# Nanobody substitutions against Trichuris succinate dehydrogenase assembly factor 2

The target is mitochondrial succinate dehydrogenase assembly factor 2 from the whipworm Trichuris, and the sequence used may cover just one domain.

Target sequence: MHSKILSAVPRLVNLTSWRSCAQFTIPTRKAVPKDETLEVKRARLLYQSKKRGILENGILLGNFFSAYGSQLSPDQLATYDDLVNGGYPEWDLYYWICGLRPVPEEIKSDVLQMITVFVQGFRKKM

Starting nanobody (VHH) sequence: QVQLVETGGGLVQPGGSLRLSCTASGFTSTILFATWYRQAPGKQRELVAVILVDIDLANYTDSVRGRFTISRDNTKNMVYLQMNSLKPEDTAVYYCNVKGVSSWGQGTQVTVSS

In silico complex, binder last:
């Protein structure tokens, strides 16, 4: 069954002139499979957590999801999915999960608080 | 079937203290994290505190940092929220979640009033 997930993306991707003037300031959500089970979603998110645009995020998010991903609720998995697949610049994501920059209000969540304290503990072990 | 029971709420004067308890049962796996949320009348539910159990580290929303402490009794499957220096704006129903389950307990009412 083919998915039309792209039609669910906000109209932000259709602002051609605004988009072409600069780097995107509003991230574009990555499409997700329509028929995904919770088990498949956890496997996908583990892979995507490990395969980041910068090595640091792959280590931090990969280790976080390996440790806690199995007990995240469906709503928390959706929140995590939005975070890691929201199209945010990888360095912004890094500074947020490390607690080095203020988190934008629209991104605040219990999941991000969990990631931040995990990263704090993870870096102390090193 | 997971069951969450919050207790320890009550009426207290500003500057007072309360200790909330969360009992979780019906699990077959180790609890990896626990959270406290609160919901004031007419407001959205908000995060109060989170603890990652295996590394014993906690984080708090800014409005309670330094006043509230989340903790866990490793032997009793219990999660606590020690609330000190209570303020009227802390008035809310408090809910725990110990596994990120999608259902909620009844909560426990905390009222801070002069």
């Amino acid at each position: 069954m083919h998915s039309k997930i792209l039609s669910a993306v906000p109209r932000l991707v259709n602002l051609t002139s605004w988009r072409s003037c600069a780097q995107f300031t509003i991230p574009t959500r990555k499409a997700v499979p329509k028929d995904e089970t919770l088990e498949v979603k956890r496997a996908r998110l583990l892979y995507q957590s490990k395969k980041r645009g910068i090595l640091e995020n792959g280590i931090l998010l990969g280790n976080f999801f390996s440790a806690y991903g199995s007990q995240l609720s469906p709503d928390q998995l959706a929140t995590y999915d939005d975070l890691v697949n929201g199209g945010y610049p990888e360095w912004d994501l890094y500074y947020w999960i490390c607690g080095l920059r203020p988190v934008p209000e629209e991104i605040k969540s219990d999941v991000l608080q969990m990631i931040t304290v995990f990263v704090q503990g993870f870096r102390k072990k090193m | 079937q997971v069951q969450l029971v919050e207790t320890g709420g009550g009426l207290v004067q500003p500057g007072g203290s309360l200790r909330l308890s969360c009992t979780a049962s019906g699990f077959t796996s180790t609890i990896l994290f626990a959270t406290w949320y609160r919901q004031a009348p007419g407001k959205q539910r908000e995060l109060v505190a989170v603890i990652l159990v295996d590394i014993d580290l906690a984080n708090y929303t800014d409005s309670v940092r330094g006043r509230f402490t989340i903790s866990r009794d490793n032997t009793k499957n219990m999660v606590y929220l020690q609330m000190n220096s209570l303020k009227p704006e802390d008035t809310a129903v408090y809910y725990c979640n110990v596994k990120g389950v999608s259902s909620w307990g009844q909560g426990t009412q905390v009222t801070v009033s002069s």

The site on the target is mostly helical. One stretch includes Tyr68, the loop residues Gln71, Leu72 and Ser73, and Gln76. Another runs from Lys108 to Gly121 and presents polar Asp110 and Gln113 alongside hydrophobic Met114, Val117 and Phe118.

All structures and binding outcomes here are computed, and none is measured. Residues are numbered sequentially along each chain, not by an antibody scheme. Every substitution is in the nanobody, and each mutant is built from and compared with the best design so far.

## Phenylalanine 33 to glutamine, leucine 57 to phenylalanine, alanine 58 to valine

Phe33 in CDR1 packs against the target's Gln71, Leu72, Gln76 and Met114. In CDR2, Leu57 rests on target Val117, which Ala58 only grazes. Predicted affinity falls sharply, and the mutant is dropped. The model finds no reliable placement for it. Losing the aromatic ring may be costly, but the three effects cannot be separated.

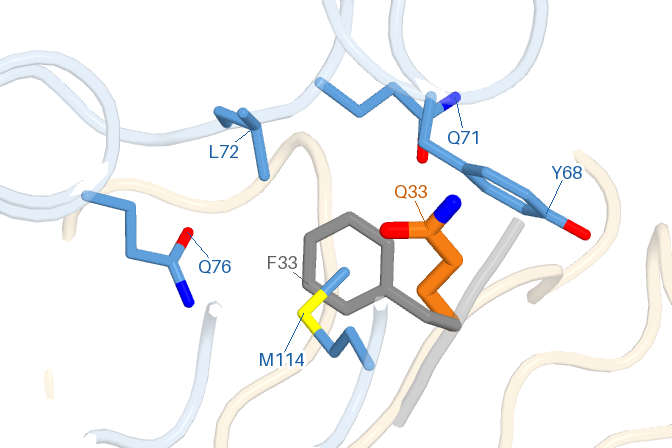
Phenylalanine 33 to glutamine, overlaid on the earlier pose, with the old side chain gray, the new one orange, and target residues including Gln71, Leu72 and Met114 blue. Throughout, dashed lines are the polar contacts of just the one model drawn; the text counts only contacts that most of the models share.

## Asparagine 59 to alanine

Asn59 in CDR2 hydrogen bonds to target Gln113. With alanine here, predicted affinity is essentially unchanged, so asparagine stays. The methyl group packs against Gln113 instead, suggesting that this partly exposed hydrogen bond is replaceable.

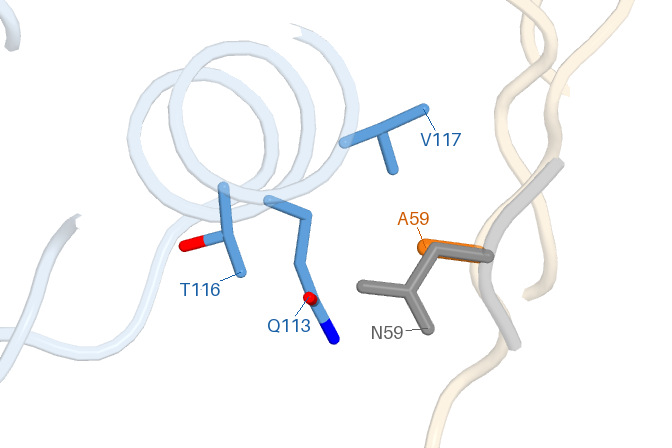
Asparagine 59 to alanine, near target Gln113, Thr116 and Val117.

## Leucine 32 to phenylalanine, phenylalanine 33 to lysine, aspartate 54 to asparagine

Leu32 lies against target Tyr68 and Gln71, and its backbone hydrogen bonds to Gln71. Phe33 bridges the two stretches of the site, while Asp54 packs on and hydrogen bonds to target Tyr68. The combination is computed to be strongly unfavorable and is discarded. No dependable pose emerges. Placing a charge near the target's Leu72 and Met114 is one possible cause, though lysine is not tested alone.

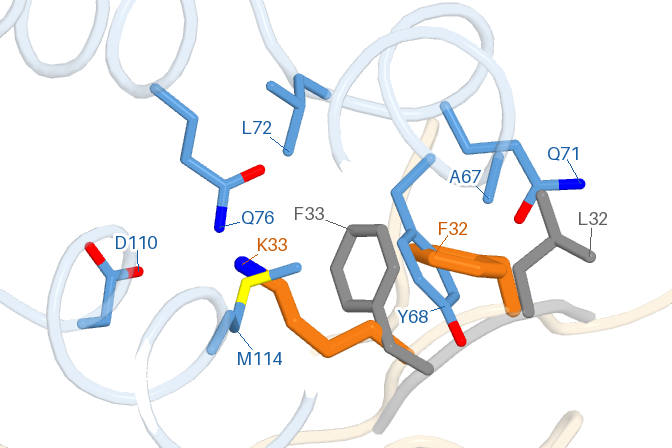
Phenylalanine 33 to lysine and leucine 32 to phenylalanine, overlaid on the earlier pose beside target Tyr68, Gln71 and Met114.

## Serine 29 to aspartate

Ser29 in CDR1 makes only glancing contact with target Gln71. The substitution is expected to enhance affinity, and this mutant becomes the best design so far. Asp29 is just as peripheral, so the contacts do not explain the gain.

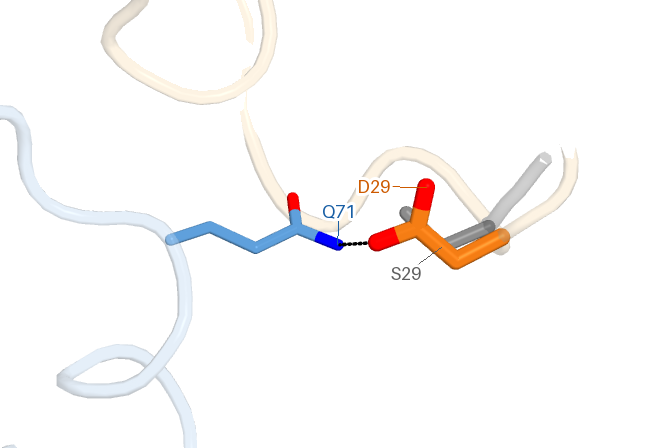
Serine 29 to aspartate, near target Gln71.

## Lysine 99 to asparagine

Lys99 in CDR3 packs against target Gln71. Predicted affinity rises with asparagine, which is carried forward alongside Asp29. Asn99 still packs on Gln71, but the backbone hydrogen bonds from nanobody Thr30 and Leu32 to that residue disappear, as does the packing of Asp54 on target Tyr68. A shorter, neutral side chain may suit the uncharged glutamine better, although the contacts alone do not account for the improvement.

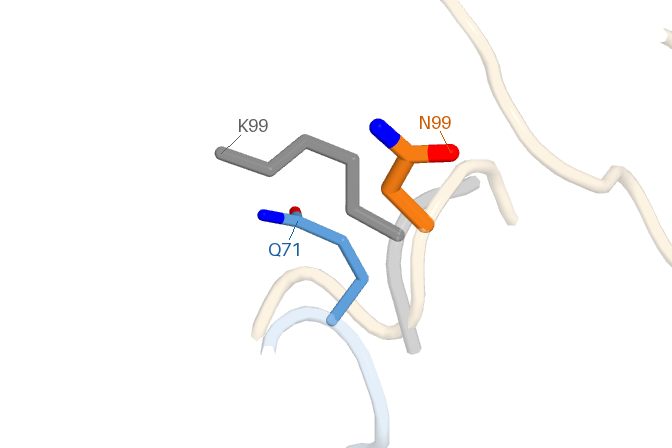
Lysine 99 to asparagine, beside target Gln71.

## Alanine 58 to serine

Ala58 sits at the fringe of the interface, brushing target Val117. Adding a hydroxyl is expected to reduce affinity greatly, and alanine is retained. Ser58 makes the same faint contact, while neighboring Asn59 stops packing on target Gln113. That is little to explain so large an effect, and position 58 may instead help set the shape of CDR2.

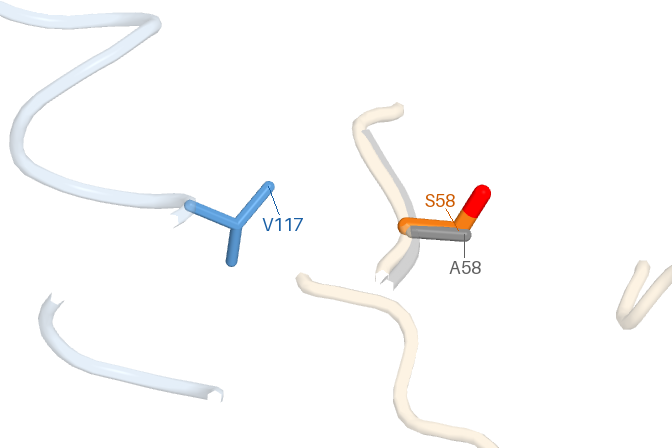
Alanine 58 to serine, near target Val117.

## Phenylalanine 33 to leucine

In the best design so far, Phe33 packs on target Gln71, Leu72 and Met114. Leucine is computed to be unfavorable and is not kept. It reaches Gln71 and Met114 but misses Leu72. Nanobody Asn99 and the Gly100 backbone gain hydrogen bonds to Gln71, yet Leu32 and Asp54 lose their interactions with target Tyr68, and Asn59 loses its packing on target Gln113. A branched side chain probably fills this space less well than a flat ring.

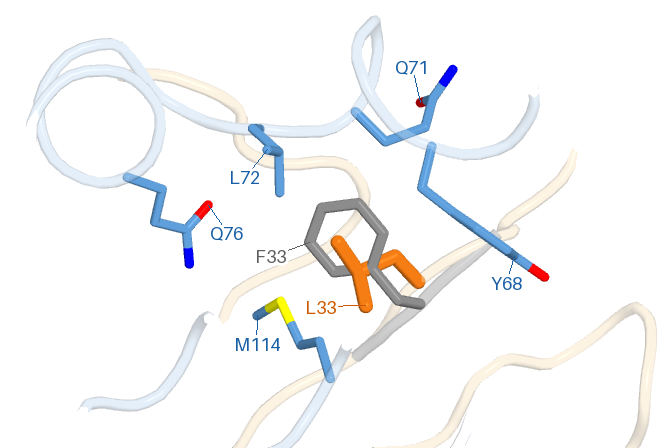
Phenylalanine 33 to leucine, among target Tyr68, Gln71, Leu72, Gln76 and Met114.

## Phenylalanine 33 to serine

Serine replaces the same ring against target Gln71, Leu72 and Met114. Predicted affinity falls steeply, further than with leucine, and Phe33 remains. The mutant has no trustworthy pose. Serine is small and polar, so it likely leaves the hydrophobic surface of Leu72 and Met114 uncovered.

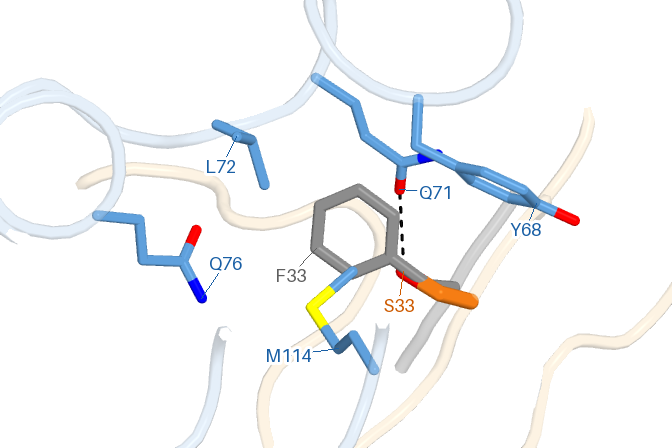
Phenylalanine 33 to serine, with target Gln71, Leu72 and Met114.

## Phenylalanine 33 to methionine, leucine 52 to valine, alanine 58 to isoleucine

Besides Phe33 and the peripheral Ala58, this mutant alters Leu52 in CDR2, which nestles among target Tyr68, Met114, Val117 and Phe118. The set is computed to be highly unfavorable and is abandoned. Its binding arrangement is uncertain. All the new side chains are hydrophobic, which suggests that shape matters as well as greasiness, but no single substitution can be blamed.

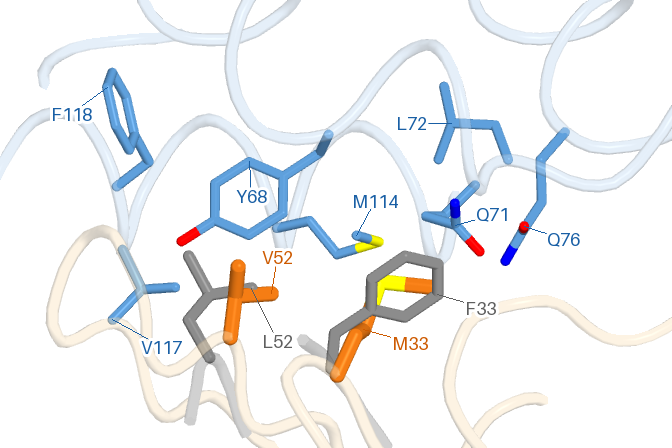
Phenylalanine 33 to methionine and leucine 52 to valine, overlaid on the earlier pose near target Tyr68, Met114, Val117 and Phe118.

## Asparagine 59 to serine

Asn59 now hydrogen bonds to both the side chain and backbone of target Gln113, and packs on Gln113 and Val117. Serine leaves predicted affinity about level and is not adopted here. Only a hydrogen bond to Gln113 remains. As with alanine, the extra interactions of asparagine appear to add little.

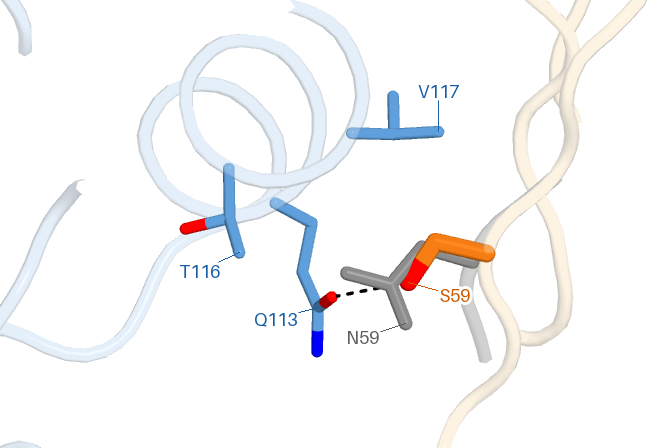
Asparagine 59 to serine, near target Gln113, Thr116 and Val117.

## Phenylalanine 33 to tyrosine, leucine 52 to phenylalanine, isoleucine 55 to valine

Phe33 and Leu52 both contact target Met114, while Ile55 in CDR2 skims target Val117, Phe118 and Gly121. Together the substitutions are expected to reduce affinity substantially, and none is kept. The model cannot settle on a pose. Enlarging both residues beside Met114 could crowd the interface, though this mutant cannot show which change is responsible.

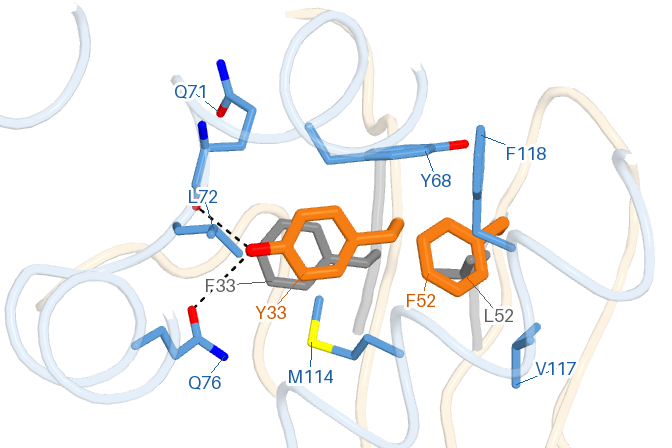
Phenylalanine 33 to tyrosine and leucine 52 to phenylalanine, with target Tyr68, Gln71, Met114, Val117 and Phe118.

## Valine 101 to threonine

Val101 in CDR3 has no persistent contact with the target. The substitution is computed to be neutral, so valine stays. Thr101 also lies clear of the target, and a similarly shaped side chain there would be expected to matter little.

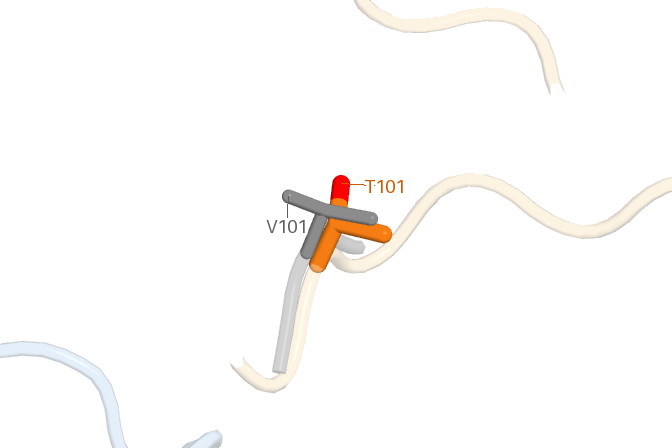
Valine 101 to threonine, with no target residue close enough to draw.

## Valine 50 to isoleucine

Val50 in CDR2 packs against target Gln113 and Met114. With isoleucine, predicted affinity falls a long way, and the mutant is set aside. Ile50 touches only Met114. Nanobody Tyr37 loses its packing on target Asp110, and Asn59 its hydrogen bond to the Gln113 backbone, although Asn99 gains one to target Gln71. The extra carbon may push the nanobody away from this helix.

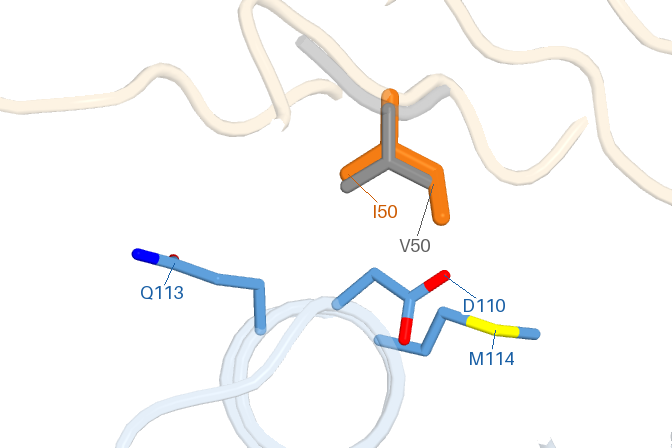
Valine 50 to isoleucine, beside target Asp110, Gln113 and Met114.

## Phenylalanine 33 to tyrosine, aspartate 56 to asparagine, asparagine 59 to serine

Phe33 lies on target Gln71, Leu72 and Met114, Asp56 in CDR2 has no lasting target contact, and Asn59 engages target Gln113 and Val117. This combination is computed to be favorable, and all three substitutions enter the best design so far.

Tyr33 packs on target Tyr68, Gln71 and Met114, and hydrogen bonds to Gln76 and the Gln71 backbone. Asn56 stays out of contact, Ser59 bonds to Gln113 and rests on Val117, and nanobody Val50 loses its packing on Met114. Tyrosine plausibly helps by keeping a ring while adding a hydroxyl for nearby polar groups. It is never tested alone, however, and it also appeared in the unfavorable mutant carrying Phe52 and Val55.

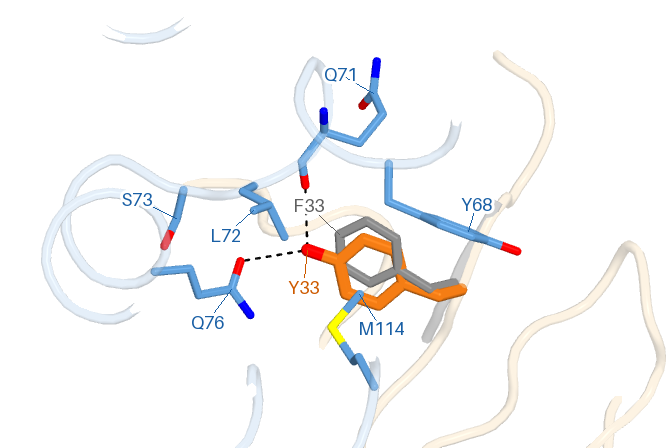
Phenylalanine 33 to tyrosine, among target Tyr68, Gln71, Leu72, Gln76 and Met114.

## Tyrosine 33 to threonine, leucine 57 to isoleucine, glycine 100 to aspartate

Tyr33 supplies the packing and hydrogen bonds just described, Leu57 covers target Val117, and Gly100 in CDR3 lightly meets target Gln71, Ser73 and Gln76. Predicted affinity falls heavily, and the mutant is rejected. No convincing complex is modelled. The result fits the loss seen with serine at position 33, though the other substitutions may contribute.

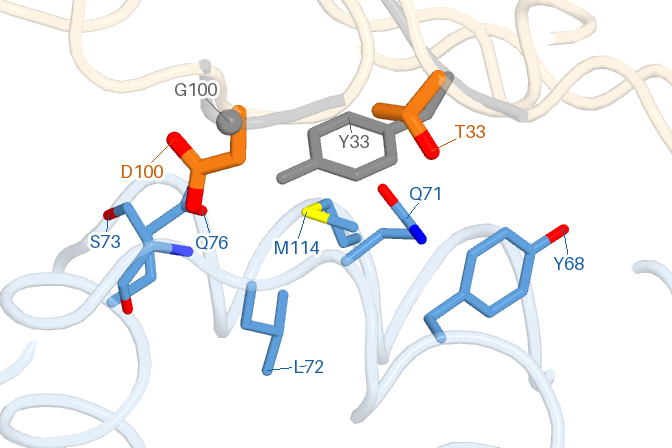
Tyrosine 33 to threonine and glycine 100 to aspartate, overlaid on the earlier pose near target Gln71, Ser73, Gln76 and Met114.

## Leucine 52 to glycine, isoleucine 55 to lysine, glycine 100 to threonine

Leu52 occupies the target's Tyr68, Met114, Val117 and Phe118 patch, with Ile55 at its rim and Gly100 near the target's Gln71 loop. These substitutions are expected to reduce affinity severely and are not carried forward. The pose is unresolved. Emptying a hydrophobic patch and placing a charge beside it could both hurt, as could adding bulk at position 100.

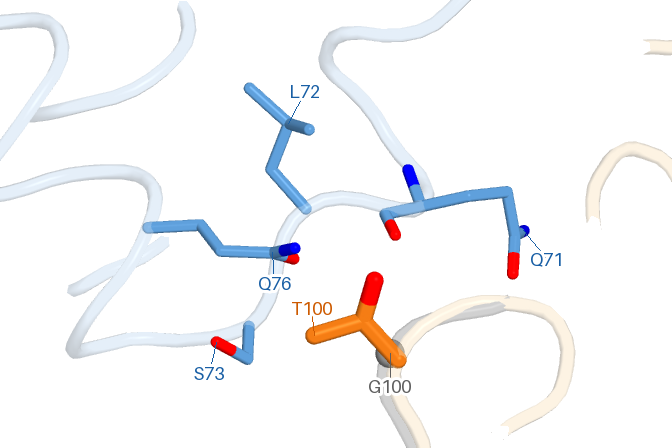
Glycine 100 to threonine, overlaid on the earlier pose beside target Gln71, Leu72, Ser73 and Gln76.

## Leucine 32 to tyrosine, leucine 52 to proline, glycine 100 to proline

Leu32 packs on target Tyr68 and Gln71, Leu52 sits in the hydrophobic patch, and Gly100 borders the target's loop. The mutant is computed to be very unfavorable, so the best design so far stands. Its placement is unreliable. Proline restricts the backbone and could distort CDR2 or CDR3, but its effects cannot be separated from that of the larger Tyr32.

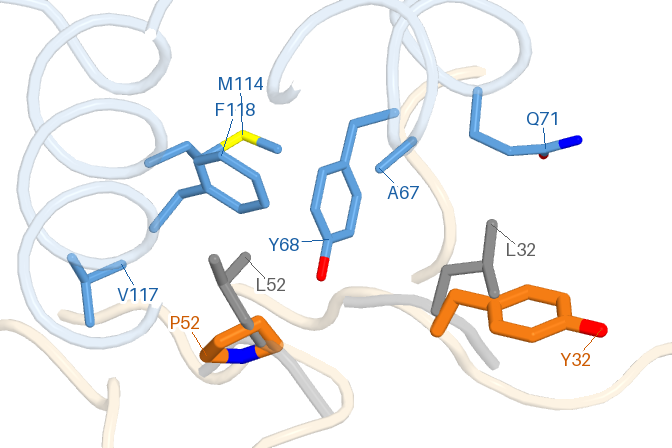
Leucine 52 to proline and leucine 32 to tyrosine, overlaid on the earlier pose near target Tyr68, Gln71, Met114 and Phe118.

## Serine 59 to asparagine

Ser59 hydrogen bonds to target Gln113 and packs on Val117. Restoring asparagine has no clear effect on predicted affinity, and serine stays. Asn59 keeps those interactions and regains the bond to the Gln113 backbone. This suggests that the earlier joint gain comes from Tyr33, Asn56 or both.

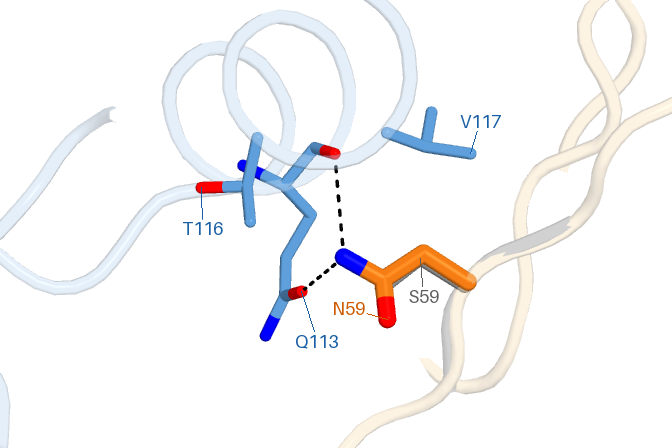
Serine 59 to asparagine, near target Gln113, Thr116 and Val117.

## Tyrosine 33 to tryptophan

Tyr33 packs on target Tyr68, Gln71 and Met114 and hydrogen bonds to Gln76 and the Gln71 backbone. Tryptophan is expected to reduce affinity markedly, and tyrosine is retained. Trp33 spreads onto target Leu72 and Gln76 but forms neither hydrogen bond. Nanobody Leu32 also loses target Tyr68, and Leu52 loses target Met114. The larger ring probably gains its contacts by displacing its neighbors.

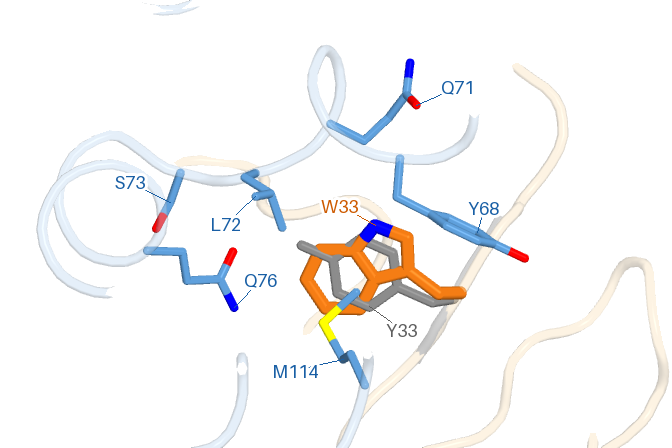
Tyrosine 33 to tryptophan, among target Tyr68, Gln71, Leu72, Gln76 and Met114.

## The final design

The best design overall carries serine 29 to aspartate, phenylalanine 33 to tyrosine, aspartate 56 to asparagine, asparagine 59 to serine and lysine 99 to asparagine. Its predicted affinity is far above that of the starting nanobody, and its interface is modelled with confidence.

Final sequence: QVQLVETGGGLVQPGGSLRLSCTASGFTDTILYATWYRQAPGKQRELVAVILVDINLASYTDSVRGRFTISRDNTKNMVYLQMNSLKPEDTAVYYCNVNGVSSWGQGTQVTVSS

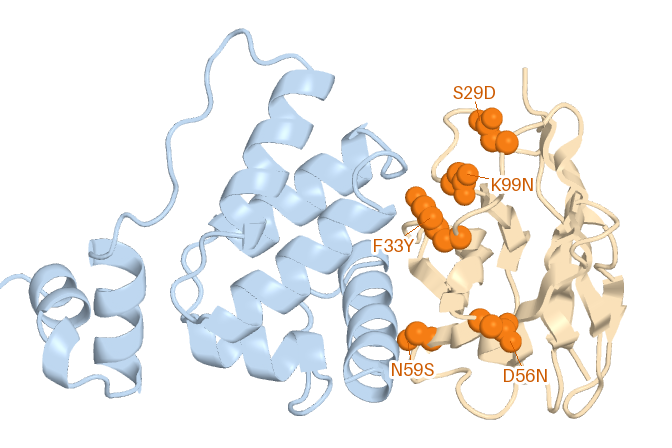
The final complex, with the target pale blue, the nanobody pale orange, and side chains that differ from the start as orange spheres.

## What this target wants from a binder

The predictions favor a single aromatic ring at nanobody position 33, between target Gln71 and Met114. The best design uses tyrosine, which also hydrogen bonds to Gln76 and the Gln71 backbone. Leucine, serine and the bulkier tryptophan all lower predicted affinity.

Nanobody leucines cover the adjoining surface: Leu32 on target Tyr68 and Gln71, Leu52 on Tyr68, Met114, Val117 and Phe118, and Leu57 on Val117. Every mutant altering them is computed to be much worse, as is every mutant altering Gly100, but always with other substitutions present, so their individual requirements remain uncertain. Framework Tyr37 hydrogen bonds to target Asp110, and framework Leu47 packs on Asp110 and Gln113. Neither is varied.

Near target Gln71, the predictions favor asparagine over lysine at nanobody position 99 and aspartate over serine at 29. Position 59 accepts alanine, serine or asparagine, and 101 accepts valine or threonine. Positions 50 and 58 are best left as valine and alanine, since isoleucine at the first and serine at the second each carry a large predicted cost. Overall, the predictions favor side chains that fit without disturbing their neighbors, and additional contacts alone do not ensure a gain.